# Shaping a nanobody against an LSM domain protein

The target is an LSM domain protein, possibly one domain of a longer chain. Its binding site consists mostly of β-strands, which offer backbone hydrogen bonds alongside hydrophobic and charged side chains.

Target sequence: MTYDEVKRFLHKKIIVTDIDGNRIKGIFTNTVSEYDTSSGKEEIELDAGKVFYGIPLDEIKDIIEIK

Starting nanobody, 126 residues: QVQLQESGGGLVAAGGSLRLSCAASGNIADLYQVGWYRQAPGKERELVASIHRSGITAYADSVKGRFTISRDNAKNTVYLAMASLKPEDTAVYYCAAARKSSGRFLTVGEEDYDYWGQGTQVTVSS

A model of the two together, with the target as the first chain:
């Protein structure tokens, strides 16, 4: 996905489905520029409570908002 | 059977940096997830960071922004770059790997990891 496609989910509780079908649940807290990621790609950051996930935008197939 | 060997531990002053390496005997591209755990004396073993084969990363809140996990498939190695080290980071650091995901959701729990290294000591002096 692109930043323009994901930005509406900022600060929402979401489920991300990646291109391999893996699901990641958390609060979309931030975007991280390609210069600040170990992947060298722009990522979204999910707060899952005990951990924070970094998900490259090009690994994201779909996002749904949950309550 | 996968064997994991940690290296790069040692003594470092507070504010210093260290890089841990985890070499695998199998092909790390076949591993679903590789991660670092740590255990300080008298404490439970806790997640530090993990990297999924797709490149998705996870970081514990206590190390976020200071530690970076990365993978080099060509060298069959996962790295943990540690910066801004604090005395509280003193622990034995374990590399762990999972052959398969924990289910419908990507999660990071100690029970999700099938293979464990022997550990490497990191000591951060004040």
């Amino acid at each position: 996905m692109t930043y323009d496609e994901v930005k509406r989910f900022l600060h929402k509780k979401i489920i991300v489905t990646d291109i391999d079908g893996n699901r990641i649940k958390g609060i979309f807290t931030n975007t991280v520029s390609e210069y600040d990621t170990s992947s060298g790609k722009e990522e979204i950051e999910l707060d899952a409570g005990k951990v924070f996930y970094g998900i490259p935008l090009d690994e994201i197939k779909d996002i749904i908002e949950i309550k | 059977q996968v064997q994991l060997q940690e290296s790069g531990g040692g003594l470092v002053a507070a504010g210093g940096s260290l890089r841990l390496s985890c070499a695998a005997s199998g092909n790390i591209a076949d591993l679903y997830q590789v991660g670092w755990y740590r255990q300080a004396p008298g404490k439970e073993r806790e997640l530090v960071a993990s990297i999924h084969r797709s490149g998705i990363t996870a970081y514990a809140d206590s190390v976020k922004g200071r530690f970076t996990i990365s993978r080099d498939n060509a060298k069959n190695t996962v790295y943990l770059a540690m910066a801004s080290l604090k005395p509280e980071d003193t622990a034995v650091y374990y590399c762990a790997a999972a052959r398969k995901s924990s289910g419908r959701f990507l999660t990071v729990g100690e029970e999700d990891y099938d293979y464990w290294g022997q550990g490497t000591q990191v000591t951060v002096s004040s």

All structures and binding outcomes here are computed predictions, not measurements. Numbering runs sequentially along each chain and follows no antibody scheme. Each mutant is built on, and compared with, the best design so far, called the working design.

## 1. T57Q/F105M

Binder T57, in CDR2, shares a backbone hydrogen bond with target G54, while F105, in CDR3, rests against target I15, R23 and K25. These swaps are predicted to weaken the association and are dropped.

Q57 adds a hydrogen bond to target E43, but M105 trades target I15 and K25 for I24, and binder Y32 loses its hydrogen bond to target N22. Either swap could be responsible.

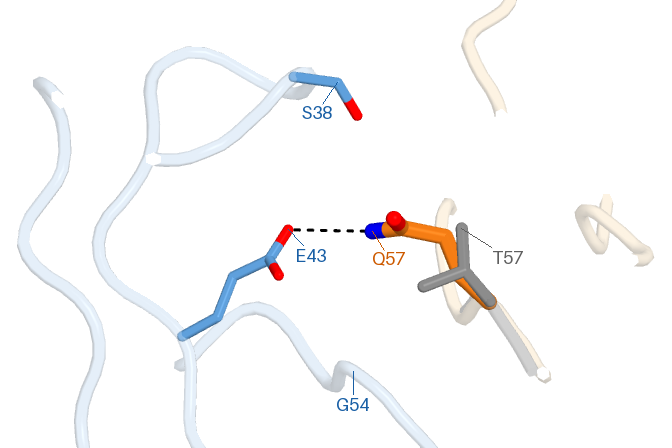
T57Q beside target S38, E43 and G54, with the old side chain gray, the new one orange and target residues blue. The close-ups each come from a single predicted structure, whose polar contacts are dashed; the text counts only contacts that most of the models share.

## 2. S101P

Binder S101, in CDR3, makes no lasting target contact. Predicted binding persists unchanged, so serine stays. Proline finds no partner either, which may explain the tolerance.

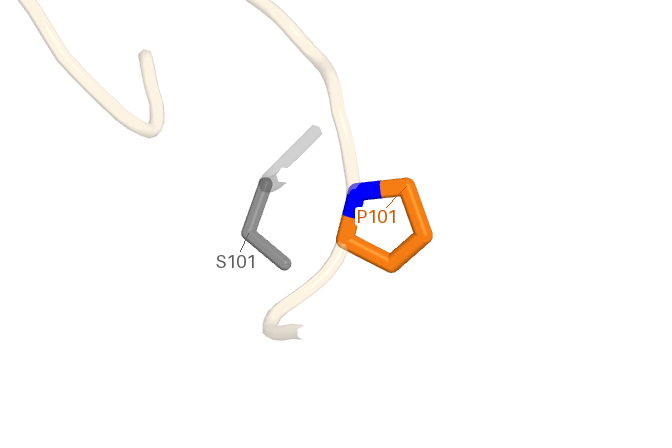
S101P, with the old binder overlaid on the new pose and no target residue close enough to draw.

## 3. S54K/T57V

In CDR2, S54 grazes target D18, D20 and E59, and T57 bonds to target G54. Under these swaps, computed affinity goes down, and neither is kept.

K54 leans on target E59 without forming a salt bridge, and V57 keeps the backbone bond. Valine resembles threonine without its hydroxyl, so that group may matter, although lysine could also be at fault.

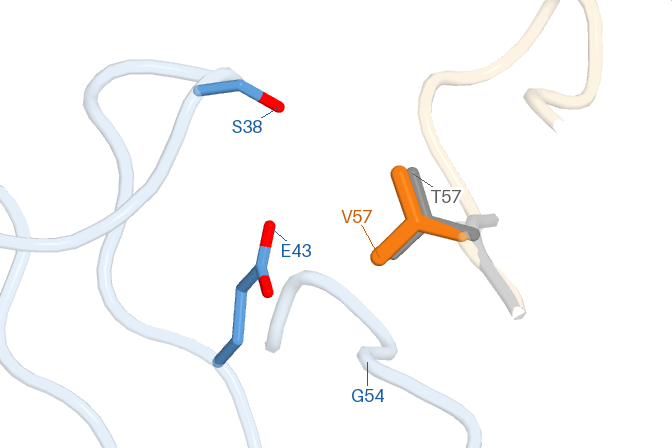
T57V with target S38, E43 and G54.

## 4. G55L/I56H

In CDR2, G55 brushes target G54 and P56, and I56 lies against target D18 and I55. The mutant is predicted to bind far less readily and is discarded.

No reliable bound arrangement emerges. Leucine may crowd the loop, or polar histidine may replace isoleucine's hydrophobic contact poorly.

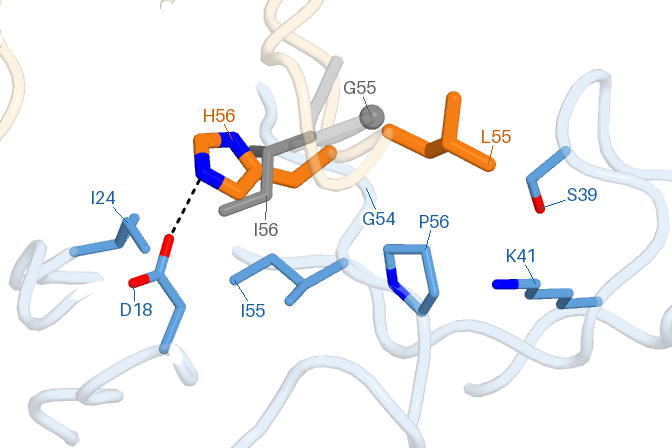
G55L/I56H amid target residues including D18, G54, I55 and P56.

## 5. Y59F

Binder Y59, in CDR2, pairs its backbone with target F52. Removing its hydroxyl does not alter the modelled association, and tyrosine remains. The backbone bond survives, presumably because it needs no hydroxyl, and binder H52 gains a hydrogen bond to target N22 without evident benefit.

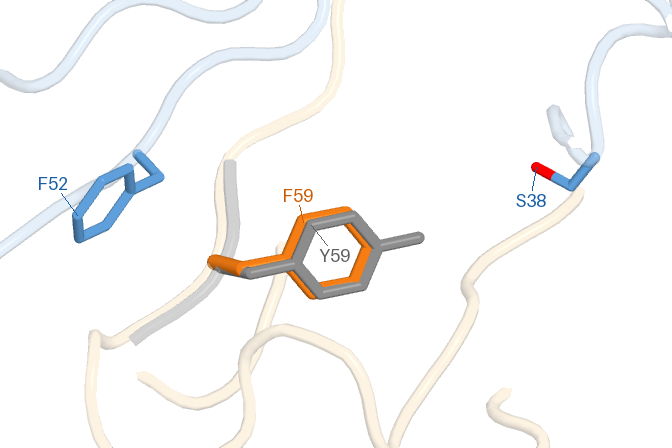
Y59F with target S38 and F52.

## 6. T57A

This swap shortens binder T57, the backbone partner of target G54. Predicted binding deteriorates sharply, so threonine stays.

The mutant cannot be placed reliably on the target. Alanine has the same backbone groups, which suggests that threonine's branched, hydroxyl-bearing side chain helps hold this segment in shape for pairing.

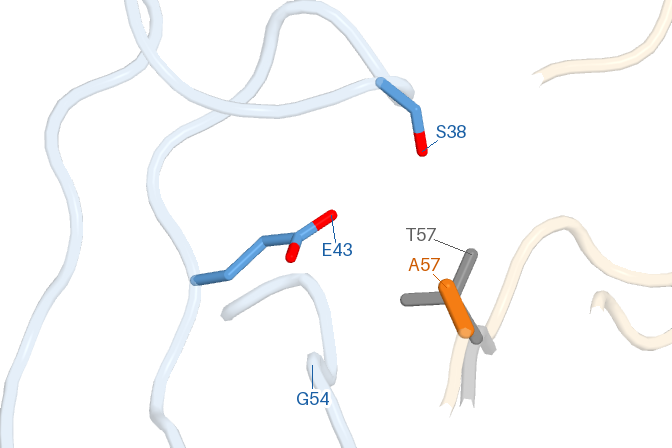
T57A with target S38, E43 and G54.

## 7. F105W

Binder F105 covers target I15, R23 and K25. With tryptophan here, predicted affinity goes up, and the mutant becomes the working design.

W105 keeps those contacts and also reaches target I24. Its broader ring probably covers more of the surface formed by the isoleucines and the hydrocarbon stems of arginine and lysine.

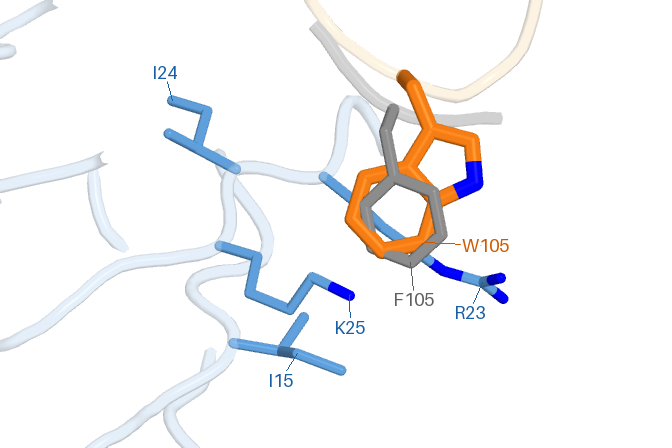
F105W with target I15, R23, I24 and K25.

## 8. S54T

Binder S54 now sits against target E59. The mutant is expected to bind as before and is set aside. T54 makes the same contact, and a new salt bridge between binder R53 and target D20 brings no clear gain, perhaps because water competes for those charges.

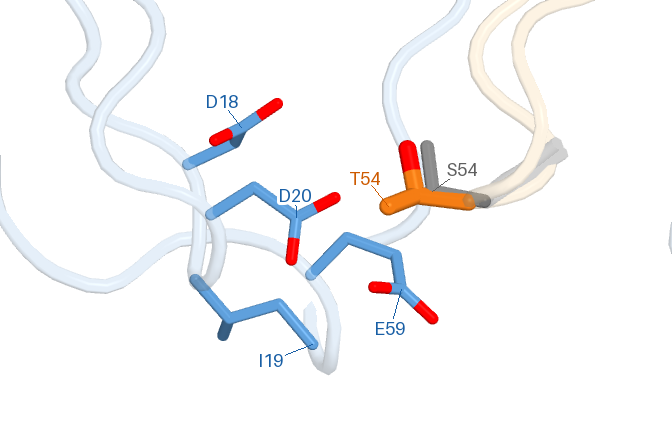
S54T with target D18, I19, D20 and E59.

## 9. R53N

Binder R53, in CDR2, only skims target D20. The swap leaves the predicted association essentially unaltered, and arginine stays. N53 has no persistent contact, suggesting that this position contributes little.

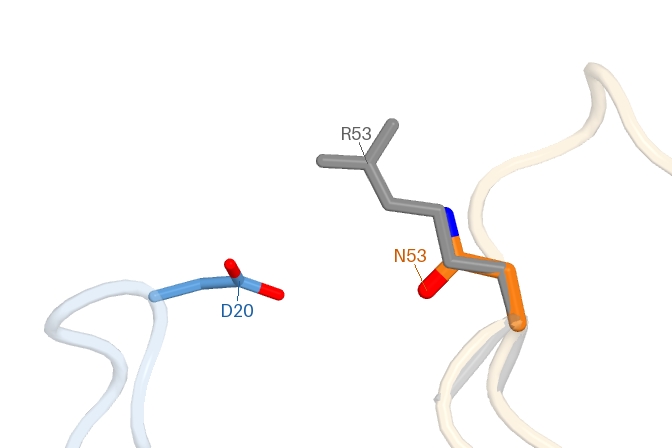
R53N with target D20.

## 10. Y59L/L106I

Binder Y59 pairs with target F52, while L106, in CDR3, pairs with the backbone of target R23 and touches I24. Modelled binding remains about the same, and neither swap is adopted.

Both backbone bonds persist, which probably explains the tolerance. I106 adds contact with target N22, while binder L47 loses touch with target V51.

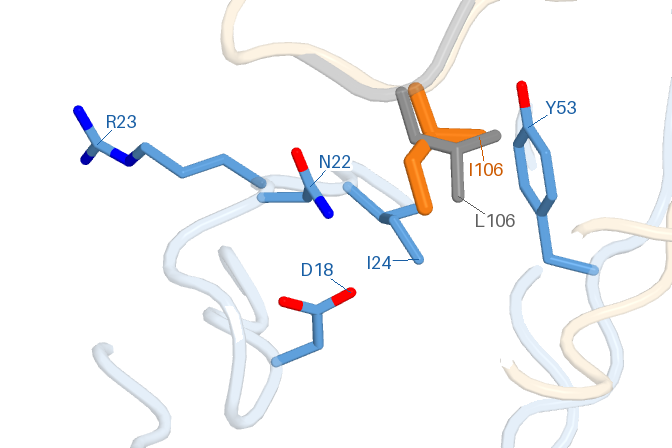
L106I with target D18, N22, R23, I24 and Y53.

## 11. H52F

Binder H52, in CDR2, makes only glancing contact with target D20 and N22. Under H52F, computed affinity rises, and the swap joins F105W in the working design.

The new phenylalanine has no steady target partner, and binder I56 loses contact with target D18. The contacts do not explain this gain.

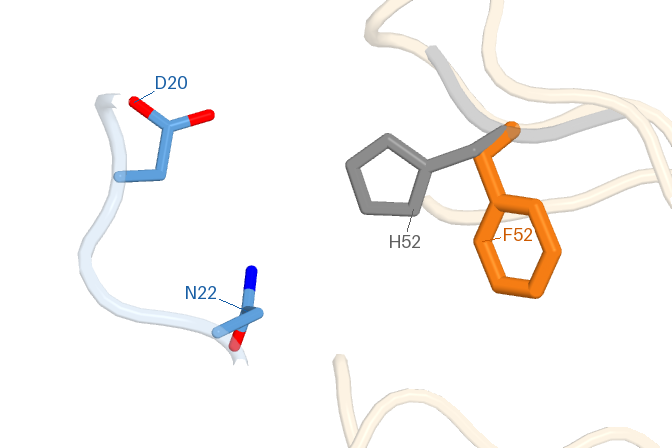
H52F with target D20 and N22.

## 12. R104P

Binder R104, in CDR3, now shares a backbone hydrogen bond with target R23. The mutant is predicted to bind as before, so the working design stands. P104 keeps the bond, presumably through its carbonyl, since proline has no amide hydrogen to donate.

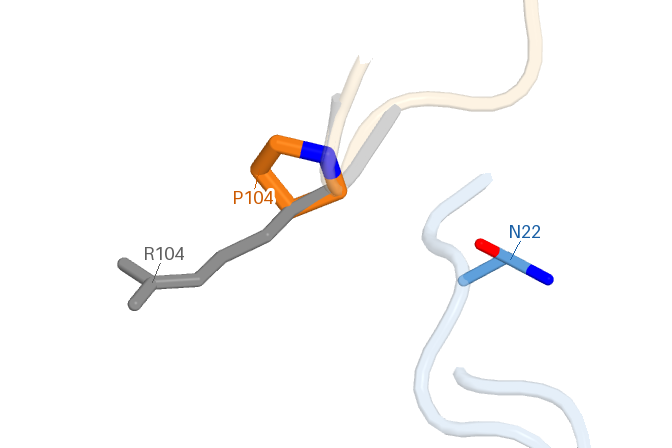
R104P with target N22.

## 13. Y32F/R104P

Binder Y32, in CDR1, lightly touches target N22, and R104 bonds to target R23. Together the swaps strengthen the predicted association, and both are carried forward.

F32 and P104 keep those same contacts. Binder L106 gains contact with target N22 and exchanges its packing against target Y53 for a backbone hydrogen bond to it. Because R104P alone makes little difference, the gain appears to need Y32F, either by itself or in cooperation with proline, perhaps through a resettling of CDR3.

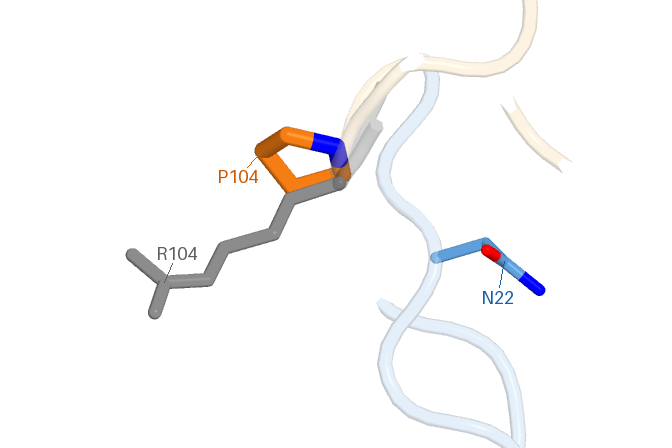
The R104P swap of this pair, with target N22.

## 14. I56Q/W105M

Binder I56 nestles against target I24 and I55, and W105 against target I15, R23 and I24. Predicted binding deteriorates greatly, and both swaps are rejected.

Q56 hydrogen-bonds to target D18 but leaves I24, and M105 loses target I15. Reduced hydrophobic coverage is a likely cause, though the cost cannot be divided between the swaps.

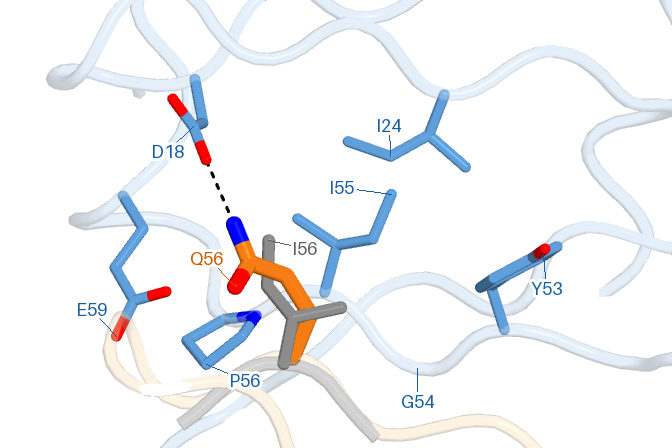
I56Q amid target residues including D18, I24 and I55.

## 15. G55T

Binder G55 just reaches target P56. With threonine, expected affinity holds steady, and glycine is retained. T55 merely grazes target S39, G54 and P56, so there seems to be room for a small side chain but little for it to grip.

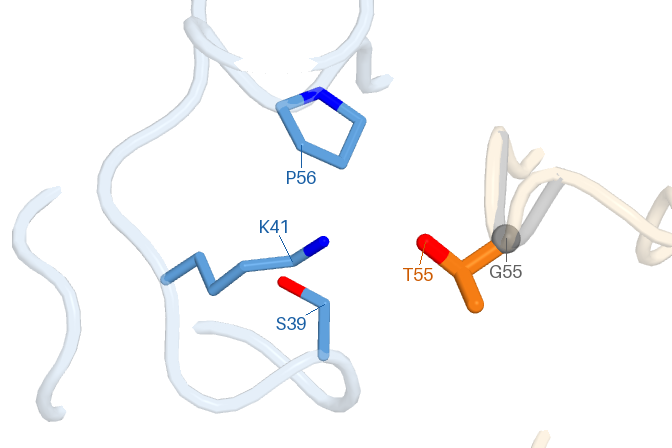
G55T with target S39, K41 and P56.

## 16. T57P/Y59V

Binder T57 and Y59 pair with the backbones of target G54 and F52. The mutant is predicted to bind less readily and is dropped.

Both pairings remain, but binder I56 loses target I24, while binder F52 and W105 gain contacts with target Y53 and K25, respectively. Proline may distort the paired segment, although a cost from valine cannot be excluded.

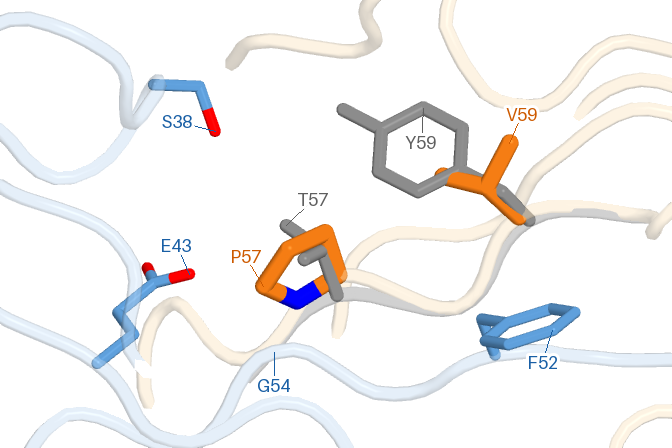
T57P/Y59V with target S38, E43, F52 and G54.

## 17. V108W

Binder V108, in CDR3, touches target V51. Enlarging it weakens the modelled association, so valine stays.

W108 keeps that contact and hydrogen-bonds to target Y53. However, binder L47 loses target V51, and binder L106 loses its own bond to target Y53. The bulky ring probably displaces its neighbours.

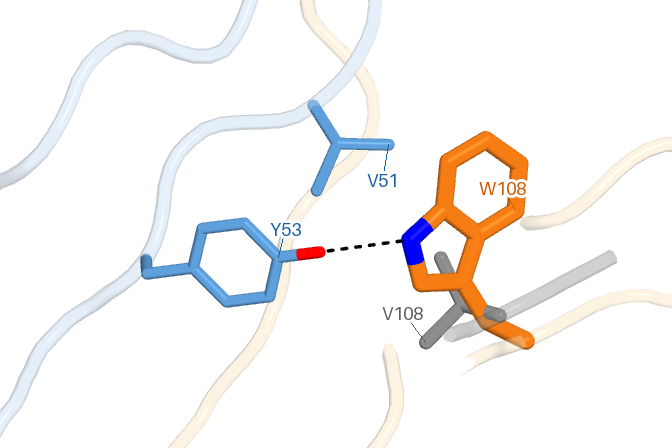
V108W with target V51 and Y53.

## What the target wants from a binder

The best design is mutant 13, which carries Y32F/H52F/R104P/F105W and is predicted to bind far better than the starting nanobody.

Final sequence: QVQLQESGGGLVAAGGSLRLSCAASGNIADLFQVGWYRQAPGKERELVASIFRSGITAYADSVKGRFTISRDNAKNTVYLAMASLKPEDTAVYYCAAARKSSGPWLTVGEEDYDYWGQGTQVTVSS

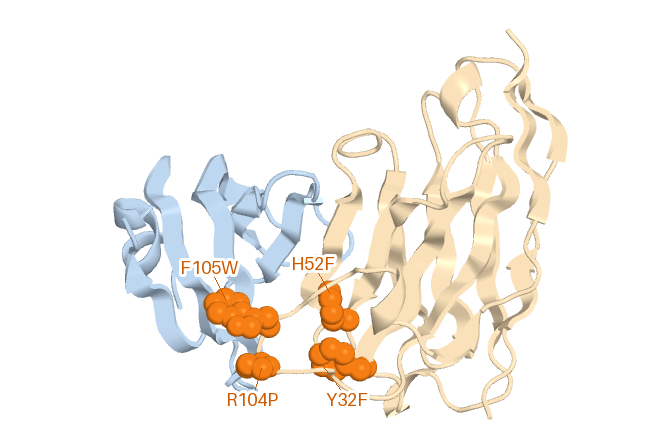
The final complex, with the target pale blue, the binder pale orange and side chains that differ from the start as orange spheres.

The predictions favor backbone pairing along two stretches of target strand: binder T57 and Y59 with target G54 and F52, and binder P104 and L106 with target R23. The framework adds contacts that no swap tests directly, including binder L47 against target V51, binder D61 against target K50 and F52, and a salt bridge from binder K64 to target E45.

Among binder side chains, the predictions favor a broad aromatic ring at 105, threonine at 57 and compact valine at 108. Leucine or isoleucine serves at 106, and hydrophobic isoleucine appears preferable at 56, though the evidence for both comes from paired swaps. Phenylalanine is favored at 52 and, alongside P104, at 32, despite little direct contact. Positions 53, 59 and 101 tolerate some change, and 54 and 55 accept threonine.

The changes to avoid are trimming binder T57, putting a bulky ring at 108 and, probably, making 56 polar or shrinking 105. In these models, an added hydrogen bond does not make up for disturbing the hydrophobic contacts around it.